# Interface mutations in an antibody Fv against a Rhizobium DUF982 protein

The target is a DUF982 domain-containing protein from an unclassified Rhizobium, and the sequence may cover just one domain. Its site combines loops bearing charged and aromatic side chains with a helix end and adjoining strand residues. A model predicts all the structures and binding effects described here, and none has been measured.

Target sequence: MDPKRWSRPIYFQASRYGEFRTVTNTSEAATALNTAWPIDRGRSLKTAKRTCQQVLSGKRPPSEARNAFIAAAVEANVYVKER

Starting Fv: VH: QVQLQESGPGLVKPSETLSLTCTVSGGSISADFSSWGWIRQPPGKGLEWIGSIYSNGNTYYNPSLKSRVTISVDTSKNQFSLKMNSMTAADTAVYYCAREEPTISRGTTTISSPYSDYWGQGTLVTVSS VL: QSALTQPPSVSGAPGQRVAISCTGSSANIGAGAGVHWYQQLPRTAPKLLIYGNNKRPSGVPDRFSGSQSGTSASLVITGLQPEDEADYFCQSVDRSLKADVFGTGTKVTVL

Here is the predicted structure of the unmutated complex.
Amino acid sequence: MDPKRWSRPIYFQASRYGEFRTVTNTSEAATALNTAWPIDRGRSLKTAKRTCQQVLSGKRPPSEARNAFIAAAVEANVYVKER
Amino acid sequence: QVQLQESGPGLVKPSETLSLTCTVSGGSISADFSSWGWIRQPPGKGLEWIGSIYSNGNTYYNPSLKSRVTISVDTSKNQFSLKMNSMTAADTAVYYCAREEPTISRGTTTISSPYSDYWGQGTLVTVSS
Amino acid sequence: QSALTQPPSVSGAPGQRVAISCTGSSANIGAGAGVHWYQQLPRTAPKLLIYGNNKRPSGVPDRFSGSQSGTSASLVITGLQPEDEADYFCQSVDRSLKADVFGTGTKVTVL
């Protein structure tokens, strides 16, 4: 399965006492949104999950999943840092 | 510049509930990635973290106090609040509110450790009959 | 007990160097959690002095410095001055407790 890589990685911390993790592709972002996200509701979260699925199926460019992931992080007060 | 001010009663009877509010001015409580903390200090003693809250309502508590503490946020009023049930004489302390900022430190793993860059002046709460 | 231990007091004459240790564990400082330092002058709120082990906020003199090694951190004051007489607290996070933690505090006395 093509993970749909991003040209610039993102660093994020999903919980106050969790480790920072690096996200380099859409597959890793989708995993984080579905398994380790601190909220289970939100408009940006829902959009990010959908955008990641569309990117992974080849319907949208990987940069859109990256941008949607950042918006979901801001919505959830999840610290993010771009490279 | 960001300023924080605690407000609430200075005297609480034993077994009653403490209620304090922190009003934030010169900045937004919804600022990205900031959190908002309560810290207390018994007279002549050290600092104890009570808990912290994010603008979306995510809350973290000192495990030793968690059973009787509730922290809440009202973004429309730019305020966050502390309630502490079942007060005893051991809870007599100066209570501070603070803004917390994330930072990344170097090590074998990368962990954020929030630091408090702005503090309120503190309010003394005495538990006495 | 506190997850971060500091000596109860240290002292020095004006112009001297004092160091304050902050001893933690593998669950906090040893896990890479950054260490912050606060100065508390008598009857005042704490003030951020050092964050992220060794960074100084604007307005903090360069005679204050911080470092971290292993499971411990250190605050050093060089050129000790009378106004440095205060309580000093370290702070970090503990992954095992899932808590923010303050050190036990150190009173600095200027002789």

Antibody residues are marked HC (heavy chain) or LC (light chain), and unmarked residues belong to the target. Numbering is sequential along each chain and follows no antibody scheme. Each mutant is made from and compared with the reference, the best design so far.

In the starting design, target Arg16 forms salt bridges with HC Glu100 and LC Asp100 and hydrogen bonds with HC Ser35, HC Ser52 and HC Tyr54. CDR-L3 meets Tyr17 and Glu19, CDR-H3 lies against Phe20 and Tyr79, and CDR-H1 and CDR-H2 cover Ala76 to Val80.

## 1. CDR-H3 and CDR-L3

HC Glu100→Gly/HC Pro102→Leu/LC Lys98→Tyr is predicted to diminish binding greatly. In the reference, HC Glu100 pairs with Arg16, HC Pro102 rests on Tyr79, and LC Lys98 lies against Tyr17. The mutant cannot be placed reliably, so its contacts are unknown. Glycine cannot replace the negative charge beside Arg16, a plausible cause, although the other mutations may contribute.

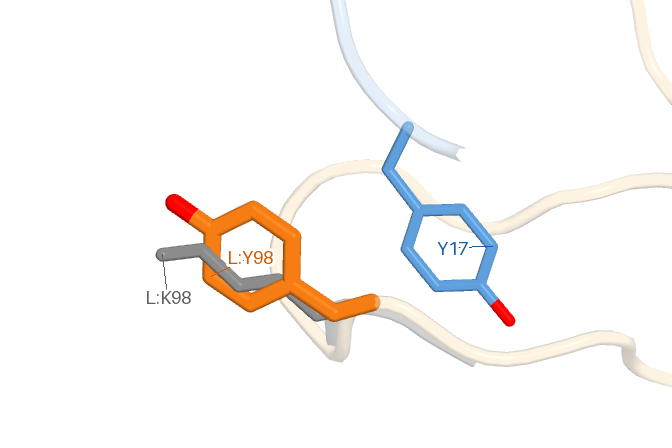
LC Lys98→Tyr is overlaid on the reference pose beside Tyr17, with the old side chain gray, the new one orange and the target blue. Dashes in these pictures mark polar contacts in a single prediction; the text follows the consensus of the predictions, so the two can differ.

## 2. CDR-H2

HC Ser52→Trp/HC Asn56→His is predicted to bind far worse than the starting design. HC Ser52 originally hydrogen-bonds to Arg16, and HC Asn56 to Asn77 and the Ala76 backbone. No dependable arrangement emerges for the mutant. Both mutations put rings where compact polar groups sit close to the target, which suggests crowding.

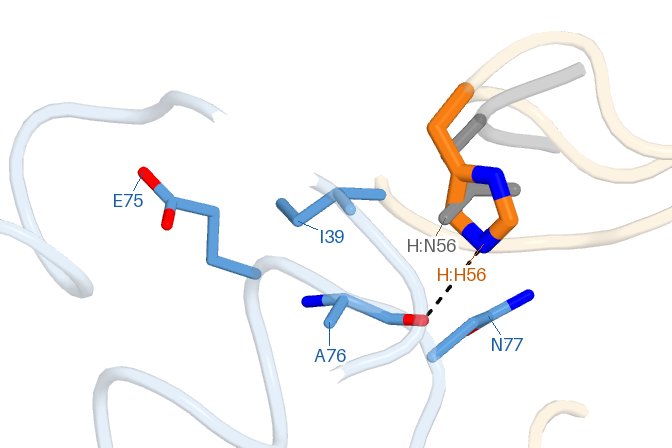
HC Asn56→His is shown with target Ile39, Glu75, Ala76 and Asn77.

## 3. CDR-H2 and CDR-H3

For HC Asn58→Tyr/HC Thr110→Tyr/HC Ile111→Thr, the predicted effect is negative. In the reference, HC Thr110 bonds backbone to backbone with Phe20, while HC Asn58 and HC Ile111 only graze the target. A bulky tyrosine could disturb that backbone pairing, but the mutant's placement is too uncertain to show it.

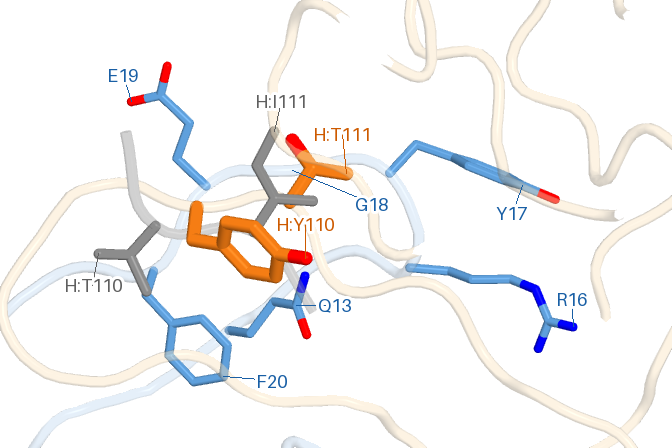
HC Thr110→Tyr/HC Ile111→Thr is shown with target Gln13 and Arg16 through Phe20.

## 4. CDR-H1 and CDR-L3

HC Ser35→Glu/LC Arg95→Lys/LC Lys98→Met is predicted to be harmful. The original residues provide, respectively, a hydrogen bond to Arg16, a salt bridge to Glu19 and packing against Tyr17. Glutamate complements arginine in charge, but Arg16 already has acidic partners, and another may crowd or repel them. Without a reliable model of the complex, this remains conjecture.

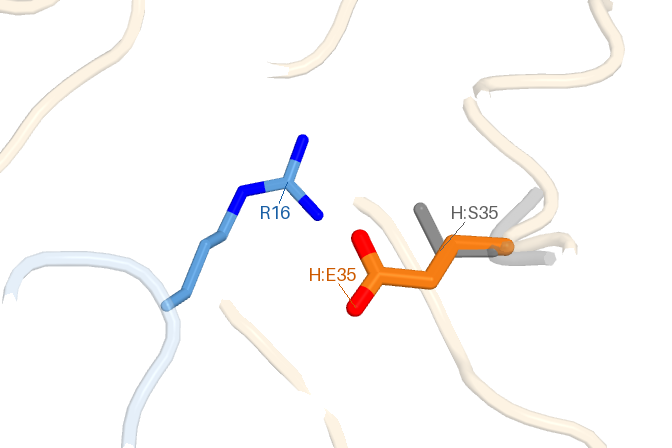
HC Ser35→Glu is overlaid on the reference pose beside target Arg16.

## 5. CDR-H2 and CDR-H3

HC Asn58→Arg/HC Ile104→Val/HC Arg106→Glu is predicted to boost binding. Where HC Asn58 only skims the surface, the longer HC Arg58 lies against Pro38 and hydrogen-bonds to the backbones of Ala76 and Asn77. HC Val104 keeps the isoleucine's contact with Tyr79 but not Phe20, and HC position 106 has no lasting contact before or after.

Arginine suits exposed backbone carbonyls, so its reach is the likeliest explanation, though it is not tested alone. This mutant becomes the reference.

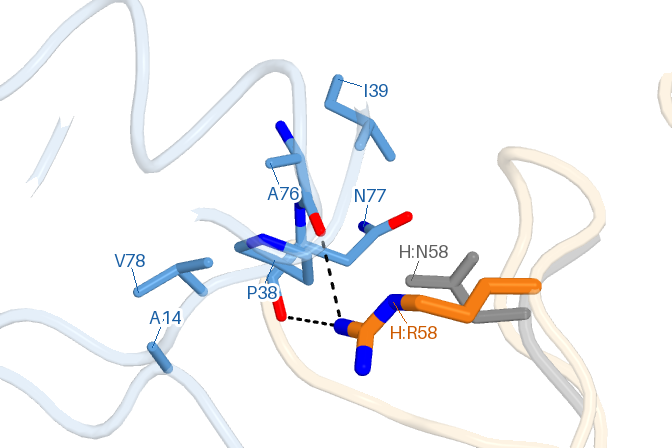
HC Asn58→Arg is shown with target Ala14, Pro38, Ile39 and Ala76 through Val78.

## 6. CDR-H1, CDR-H2 and CDR-L3

The predicted effect of HC Phe33→Trp/HC Tyr54→Leu/LC Ala99→Trp is strongly negative. HC Trp33 still covers Val74 and Val78 through Val80, and LC Trp99, like the alanine, hardly reaches Tyr17. HC Leu54 stays against Asn77 but lacks the hydroxyl that bonds to Arg16. Hydrogen bonds from HC Asn56 to Asn77 and from the LC Asp100 backbone to Tyr17 also disappear, suggesting wider disruption of the polar network.

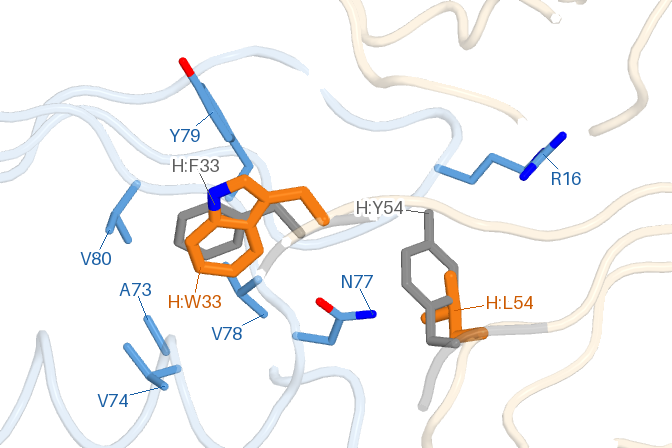
HC Phe33→Trp/HC Tyr54→Leu is shown with target Arg16, Val74 and Asn77 through Val80.

## 7. CDR-H2 and CDR-H3

HC Asn56→Ser/HC Ser105→Phe is predicted to bind better. HC Ser56 preserves the asparagine's hydrogen bonds to Ala76 and Asn77 and also sits against Ala76. The backbones of HC Asp32 and HC Ser55 gain bonds to Asn77, and HC Arg58 reaches Ile39. HC Phe105 exchanges the serine's Phe20 contact for a faint one with Lys81.

The shorter side chain at HC position 56 may let the neighboring loops settle closer. Both mutations are carried forward.

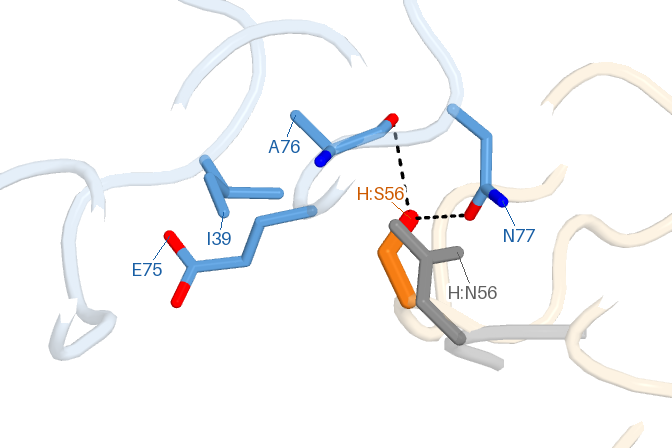
HC Asn56→Ser is shown with target Ile39, Glu75, Ala76 and Asn77.

## 8. CDR-H3 and CDR-L3

HC Thr110→Ile/HC Pro114→Tyr/LC Lys98→Glu is predicted to be helpful. HC Thr110 makes only marginal contact in the current reference, whereas HC Ile110 leans on Glu19 and restores the backbone pairing with Phe20. HC Tyr114 and LC Glu98 retain their predecessors' packing against Arg16 and Tyr17, respectively. HC Phe105 gains contact with Lys81 and a backbone bond to Tyr79, and HC Thr109 meets Phe20.

CDR-H3 appears better seated, although no single mutation can be credited. All three enter the reference.

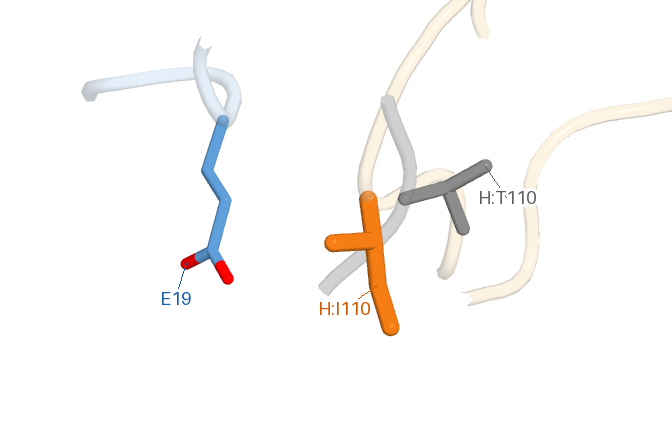
HC Thr110→Ile is shown beside target Glu19.

## 9. CDR-H1, CDR-H2 and CDR-L3

HC Phe33→Leu/HC Ser56→Tyr/LC Ala99→Gln is predicted to diminish binding sharply. The antibody shifts on the target, and HC Leu33 meets Tyr79 and Lys81 while leaving Val74, Val78 and Val80. HC Tyr56 touches Asn77 and Tyr79 without the serine's hydrogen bonds, and HC Asp32 and HC Ser55 lose theirs to Asn77. LC Gln99 remains peripheral. Added bulk beside Asn77 and poorer coverage of the valines could both be responsible.

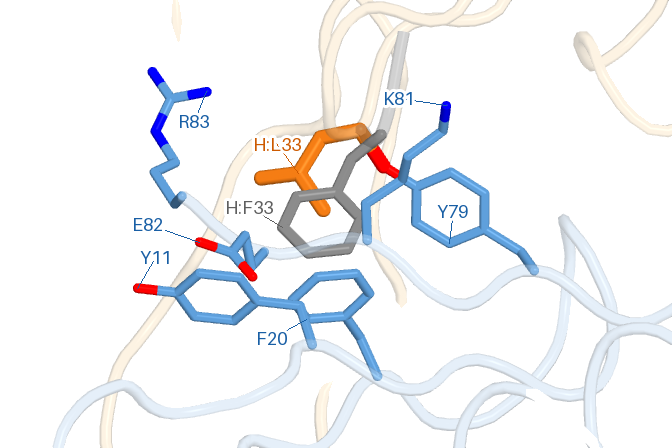
HC Phe33→Leu is shown near target Tyr11, Phe20, Tyr79 and Lys81, with the reference overlaid on the new pose.

## 10. CDR-H1 and CDR-H3

With HC Asp32→Tyr/HC Thr103→Leu/HC Ile110→Trp, the Fv is predicted to bind worse. HC Tyr32 adds hydrogen bonds to the Val78 and Val80 backbones, but neighboring HC Phe33 loses its valine contacts. HC Trp110 rests on Phe20 without the former backbone pairing, and HC Leu103 loses an already faint contact with Tyr79. The new interactions, including those of HC Ile111 with Gln13 and Tyr79, apparently fail to offset those displaced.

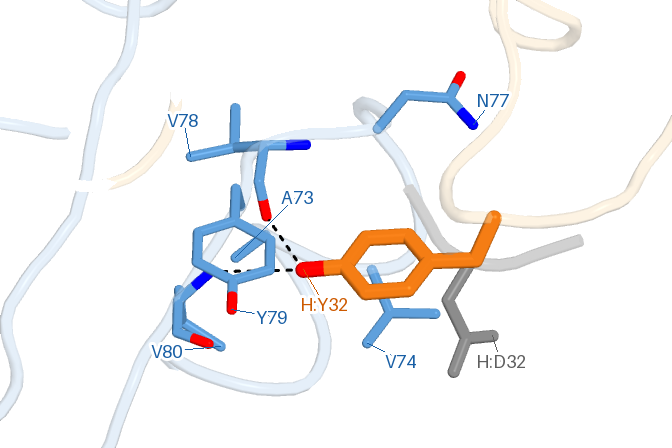
HC Asp32→Tyr is shown with target Ala73, Val74 and Asn77 through Val80.

## 11. CDR-H3

HC Phe105→Lys/HC Thr109→Gly is predicted to be very harmful. HC Phe105 lies among Tyr11, Phe20, Tyr79 and Lys81, whereas the lysine finds no stable partner, and HC Gly109 retains little of the threonine's contact with Phe20. HC Ile110 and HC Ile111 gain contacts, but HC Phe33 leaves the valines. Repulsion from Lys81 or glycine's flexibility may unsettle the loop.

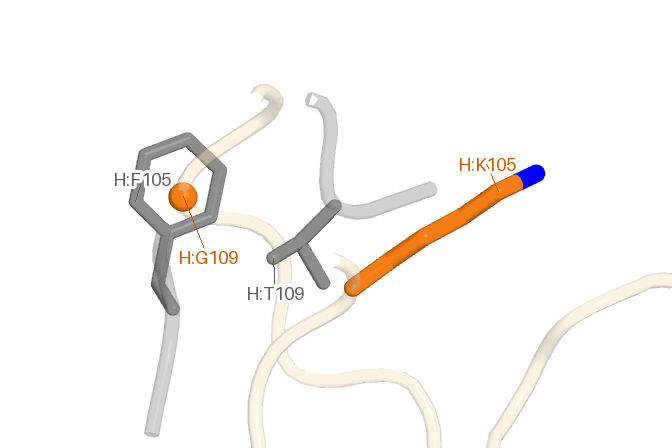
HC Phe105→Lys/HC Thr109→Gly is shown with the reference overlaid on the new pose and no target residue near enough to draw.

## 12. CDR-H1, CDR-H2 and CDR-H3

The predicted effect of HC Asp32→Gly/HC Ser56→Asn/HC Tyr114→Phe is negative. HC Gly32 gives up the Val74 contact and the backbone bond to Asn77. HC Asn56 still bonds to Ala76 and Asn77, and HC Phe114 still lies against Arg16. However, the backbone bonds of HC Ser55 to Asn77 and HC Phe105 to Tyr79 vanish, and HC Arg58 leaves Ile39. This partly undoes the gains of mutant 7, consistent with serine fitting better at HC position 56.

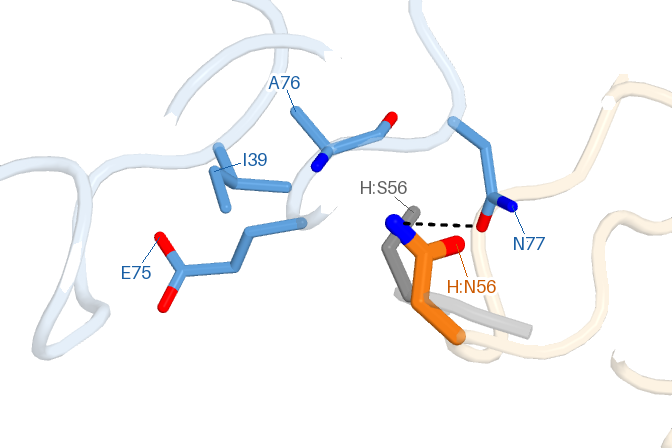
HC Ser56→Asn is shown with target Ile39, Glu75, Ala76 and Asn77.

## 13. CDR-H1 and CDR-H2

HC Asp32→Tyr/HC Tyr54→His/HC Ser55→Leu is predicted to bind much worse. HC His54 touches Arg16 without the tyrosine's hydrogen bond. HC Tyr32 and HC Leu55 lose their predecessors' bonds to Asn77 and largely disengage, while HC Ser56 releases Ala76 and HC Arg58 leaves Pro38. New CDR-H3 contacts with Glu19 and Phe20 seem insufficient to compensate for a loosened CDR-H2.

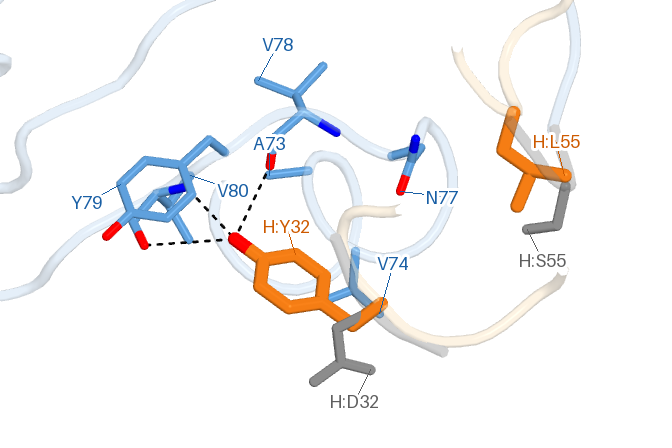
HC Asp32→Tyr/HC Ser55→Leu is shown with target Ala73, Val74 and Asn77 through Val80.

## 14. CDR-H1, CDR-H2 and CDR-H3

For HC Phe33→Leu/HC Ser55→Lys/HC Ile111→Val, the predicted effect is large and negative. HC Leu33 only brushes the patch that phenylalanine covers, and HC Lys55 touches Asn77 without the serine's hydrogen bonds. HC Asp32 and HC Ser56 lose bonds to Asn77 and Ala76, respectively. Because HC Val111 retains the Glu19 contact, the first two mutations are the likelier causes.

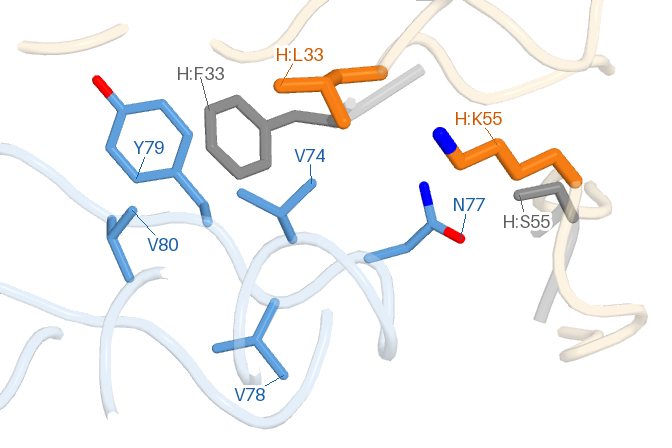
HC Phe33→Leu/HC Ser55→Lys is shown with target Val74 and Asn77 through Val80.

## 15. CDR-H1, CDR-H2 and CDR-H3

HC Phe33→Tyr/HC Arg58→Thr/HC Thr103→Glu is predicted to diminish binding. HC Tyr33 gains a hydrogen bond to the Val80 backbone but leaves Val74, and HC Glu103 has no persistent partner. HC Thr58 lacks the arginine's bonds to the Ala14, Ala76 and Asn77 backbones, and bonding by HC Ser55, HC Ser56 and HC Ser112 is also reduced. The result fits a preference for a long hydrogen-bond donor at HC position 58.

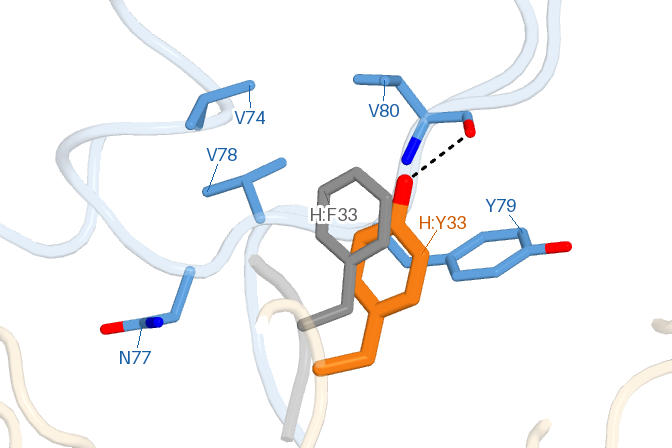
HC Phe33→Tyr is shown with target Val74 and Asn77 through Val80.

## 16. CDR-H1 and CDR-H2

HC Asp32→Thr/HC Ser52→Lys/HC Tyr54→Phe is predicted to be severely harmful. No trustworthy complex is obtained, so interpretation rests on the reference, where HC Asp32 meets Val74 and Asn77 and the other two residues bond to Arg16. Lysine would bring a like charge beside that arginine, while phenylalanine removes a hydroxyl partner.

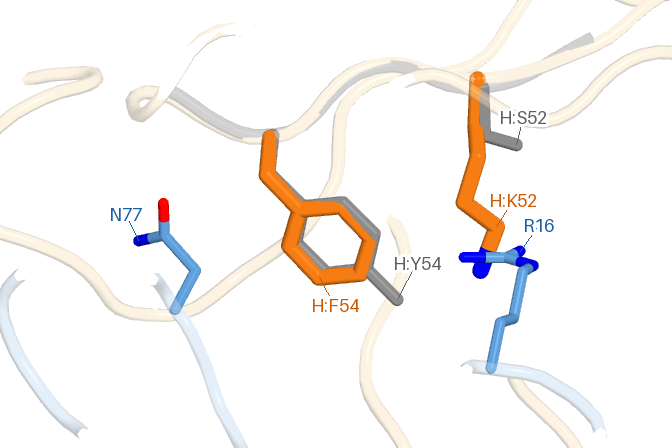
HC Ser52→Lys/HC Tyr54→Phe is overlaid on the reference pose near target Arg16 and Asn77.

## 17. CDR-H1 and CDR-H2

HC Ala31→Lys/HC Ser52→Arg/HC Tyr54→Trp is predicted to bind far worse. The mutant's contacts cannot be assigned with confidence. HC Ala31 scarcely reaches Asn77 in the reference, so the other mutations are stronger suspects: together they replace hydroxyl partners of Arg16 with bulk and positive charge.

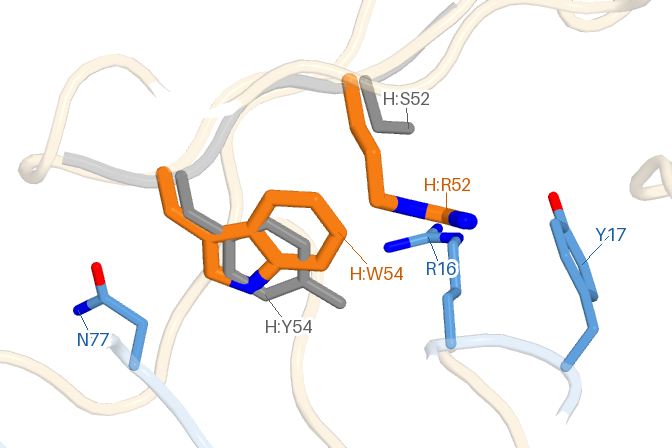
HC Ser52→Arg/HC Tyr54→Trp is overlaid on the reference pose near target Arg16, Tyr17 and Asn77.

## 18. CDR-H3

HC Pro102→Ile/HC Phe105→Leu/HC Ile110→Thr is predicted to be harmless, leaving binding about unchanged. HC Ile102 keeps the Tyr79 contact, and HC Thr110 keeps both the Glu19 contact and the Phe20 backbone pairing. HC Leu105 disengages, but HC Val104 moves against Phe20 and Tyr79, perhaps compensating. Losing the HC Phe105 contacts is therefore unlikely to explain mutant 11 by itself. The reference is retained.

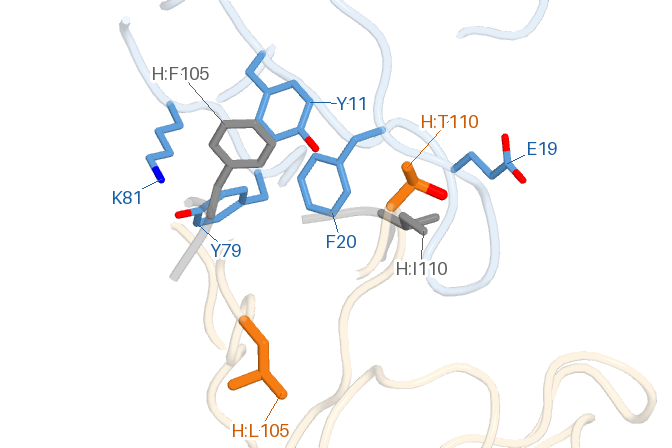
HC Phe105→Leu/HC Ile110→Thr is shown with target Tyr11, Glu19, Phe20, Tyr79 and Lys81.

## Final design and interface preferences

Mutant 8 is the best design and is predicted to bind far better than the start, with a confidently modelled interface. It carries HC Asn56→Ser/HC Asn58→Arg/HC Ile104→Val/HC Ser105→Phe/HC Arg106→Glu/HC Thr110→Ile/HC Pro114→Tyr/LC Lys98→Glu, accumulated from mutants 5, 7 and 8.

Final Fv: VH: QVQLQESGPGLVKPSETLSLTCTVSGGSISADFSSWGWIRQPPGKGLEWIGSIYSSGRTYYNPSLKSRVTISVDTSKNQFSLKMNSMTAADTAVYYCAREEPTVFEGTTIISSYYSDYWGQGTLVTVSS VL: QSALTQPPSVSGAPGQRVAISCTGSSANIGAGAGVHWYQQLPRTAPKLLIYGNNKRPSGVPDRFSGSQSGTSASLVITGLQPEDEADYFCQSVDRSLEADVFGTGTKVTVL

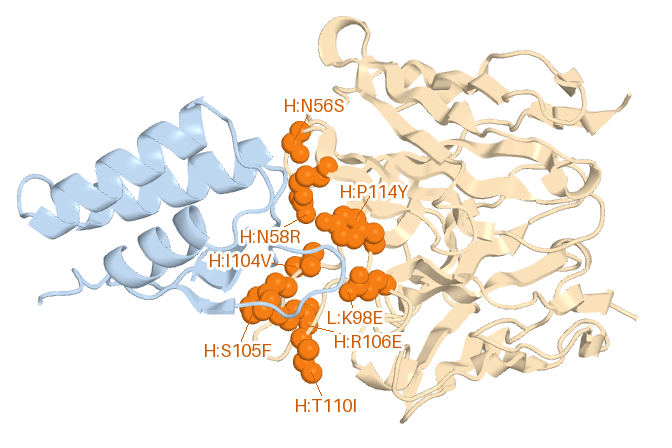
The final complex is shown with the target pale blue, the antibody pale orange and side chains that differ from the start as orange spheres.

Because mutations come in groups, preferences at individual positions are inferred. Around target Arg16, the predictions favor acidic residues at HC Glu100 and LC Asp100 and hydroxyl groups at HC Ser35, HC Ser52 and HC Tyr54, with CDR-L3 holding the nearby Tyr17 and Glu19. At Ala76 and Asn77, they favor the small polar HC Ser55 and HC Ser56, supported by the long reach of HC Arg58. The hydrophobic patch of Val74, Val78, Tyr79 and Val80 appears best served by HC Phe33.

Along Phe20 and Tyr79, CDR-H3 tolerates some variation: proline or isoleucine at HC position 102, phenylalanine or leucine at HC position 105, and a β-branched isoleucine or threonine at HC position 110.

The predictions disfavor added bulk, positive charge or lost polar partners around Arg16, large side chains at HC positions 55 and 56, and lysine combined with glycine at HC positions 105 and 109. They favor new contacts that leave the Arg16 network, the Asn77 hydrogen bonds and the HC Phe33 packing intact.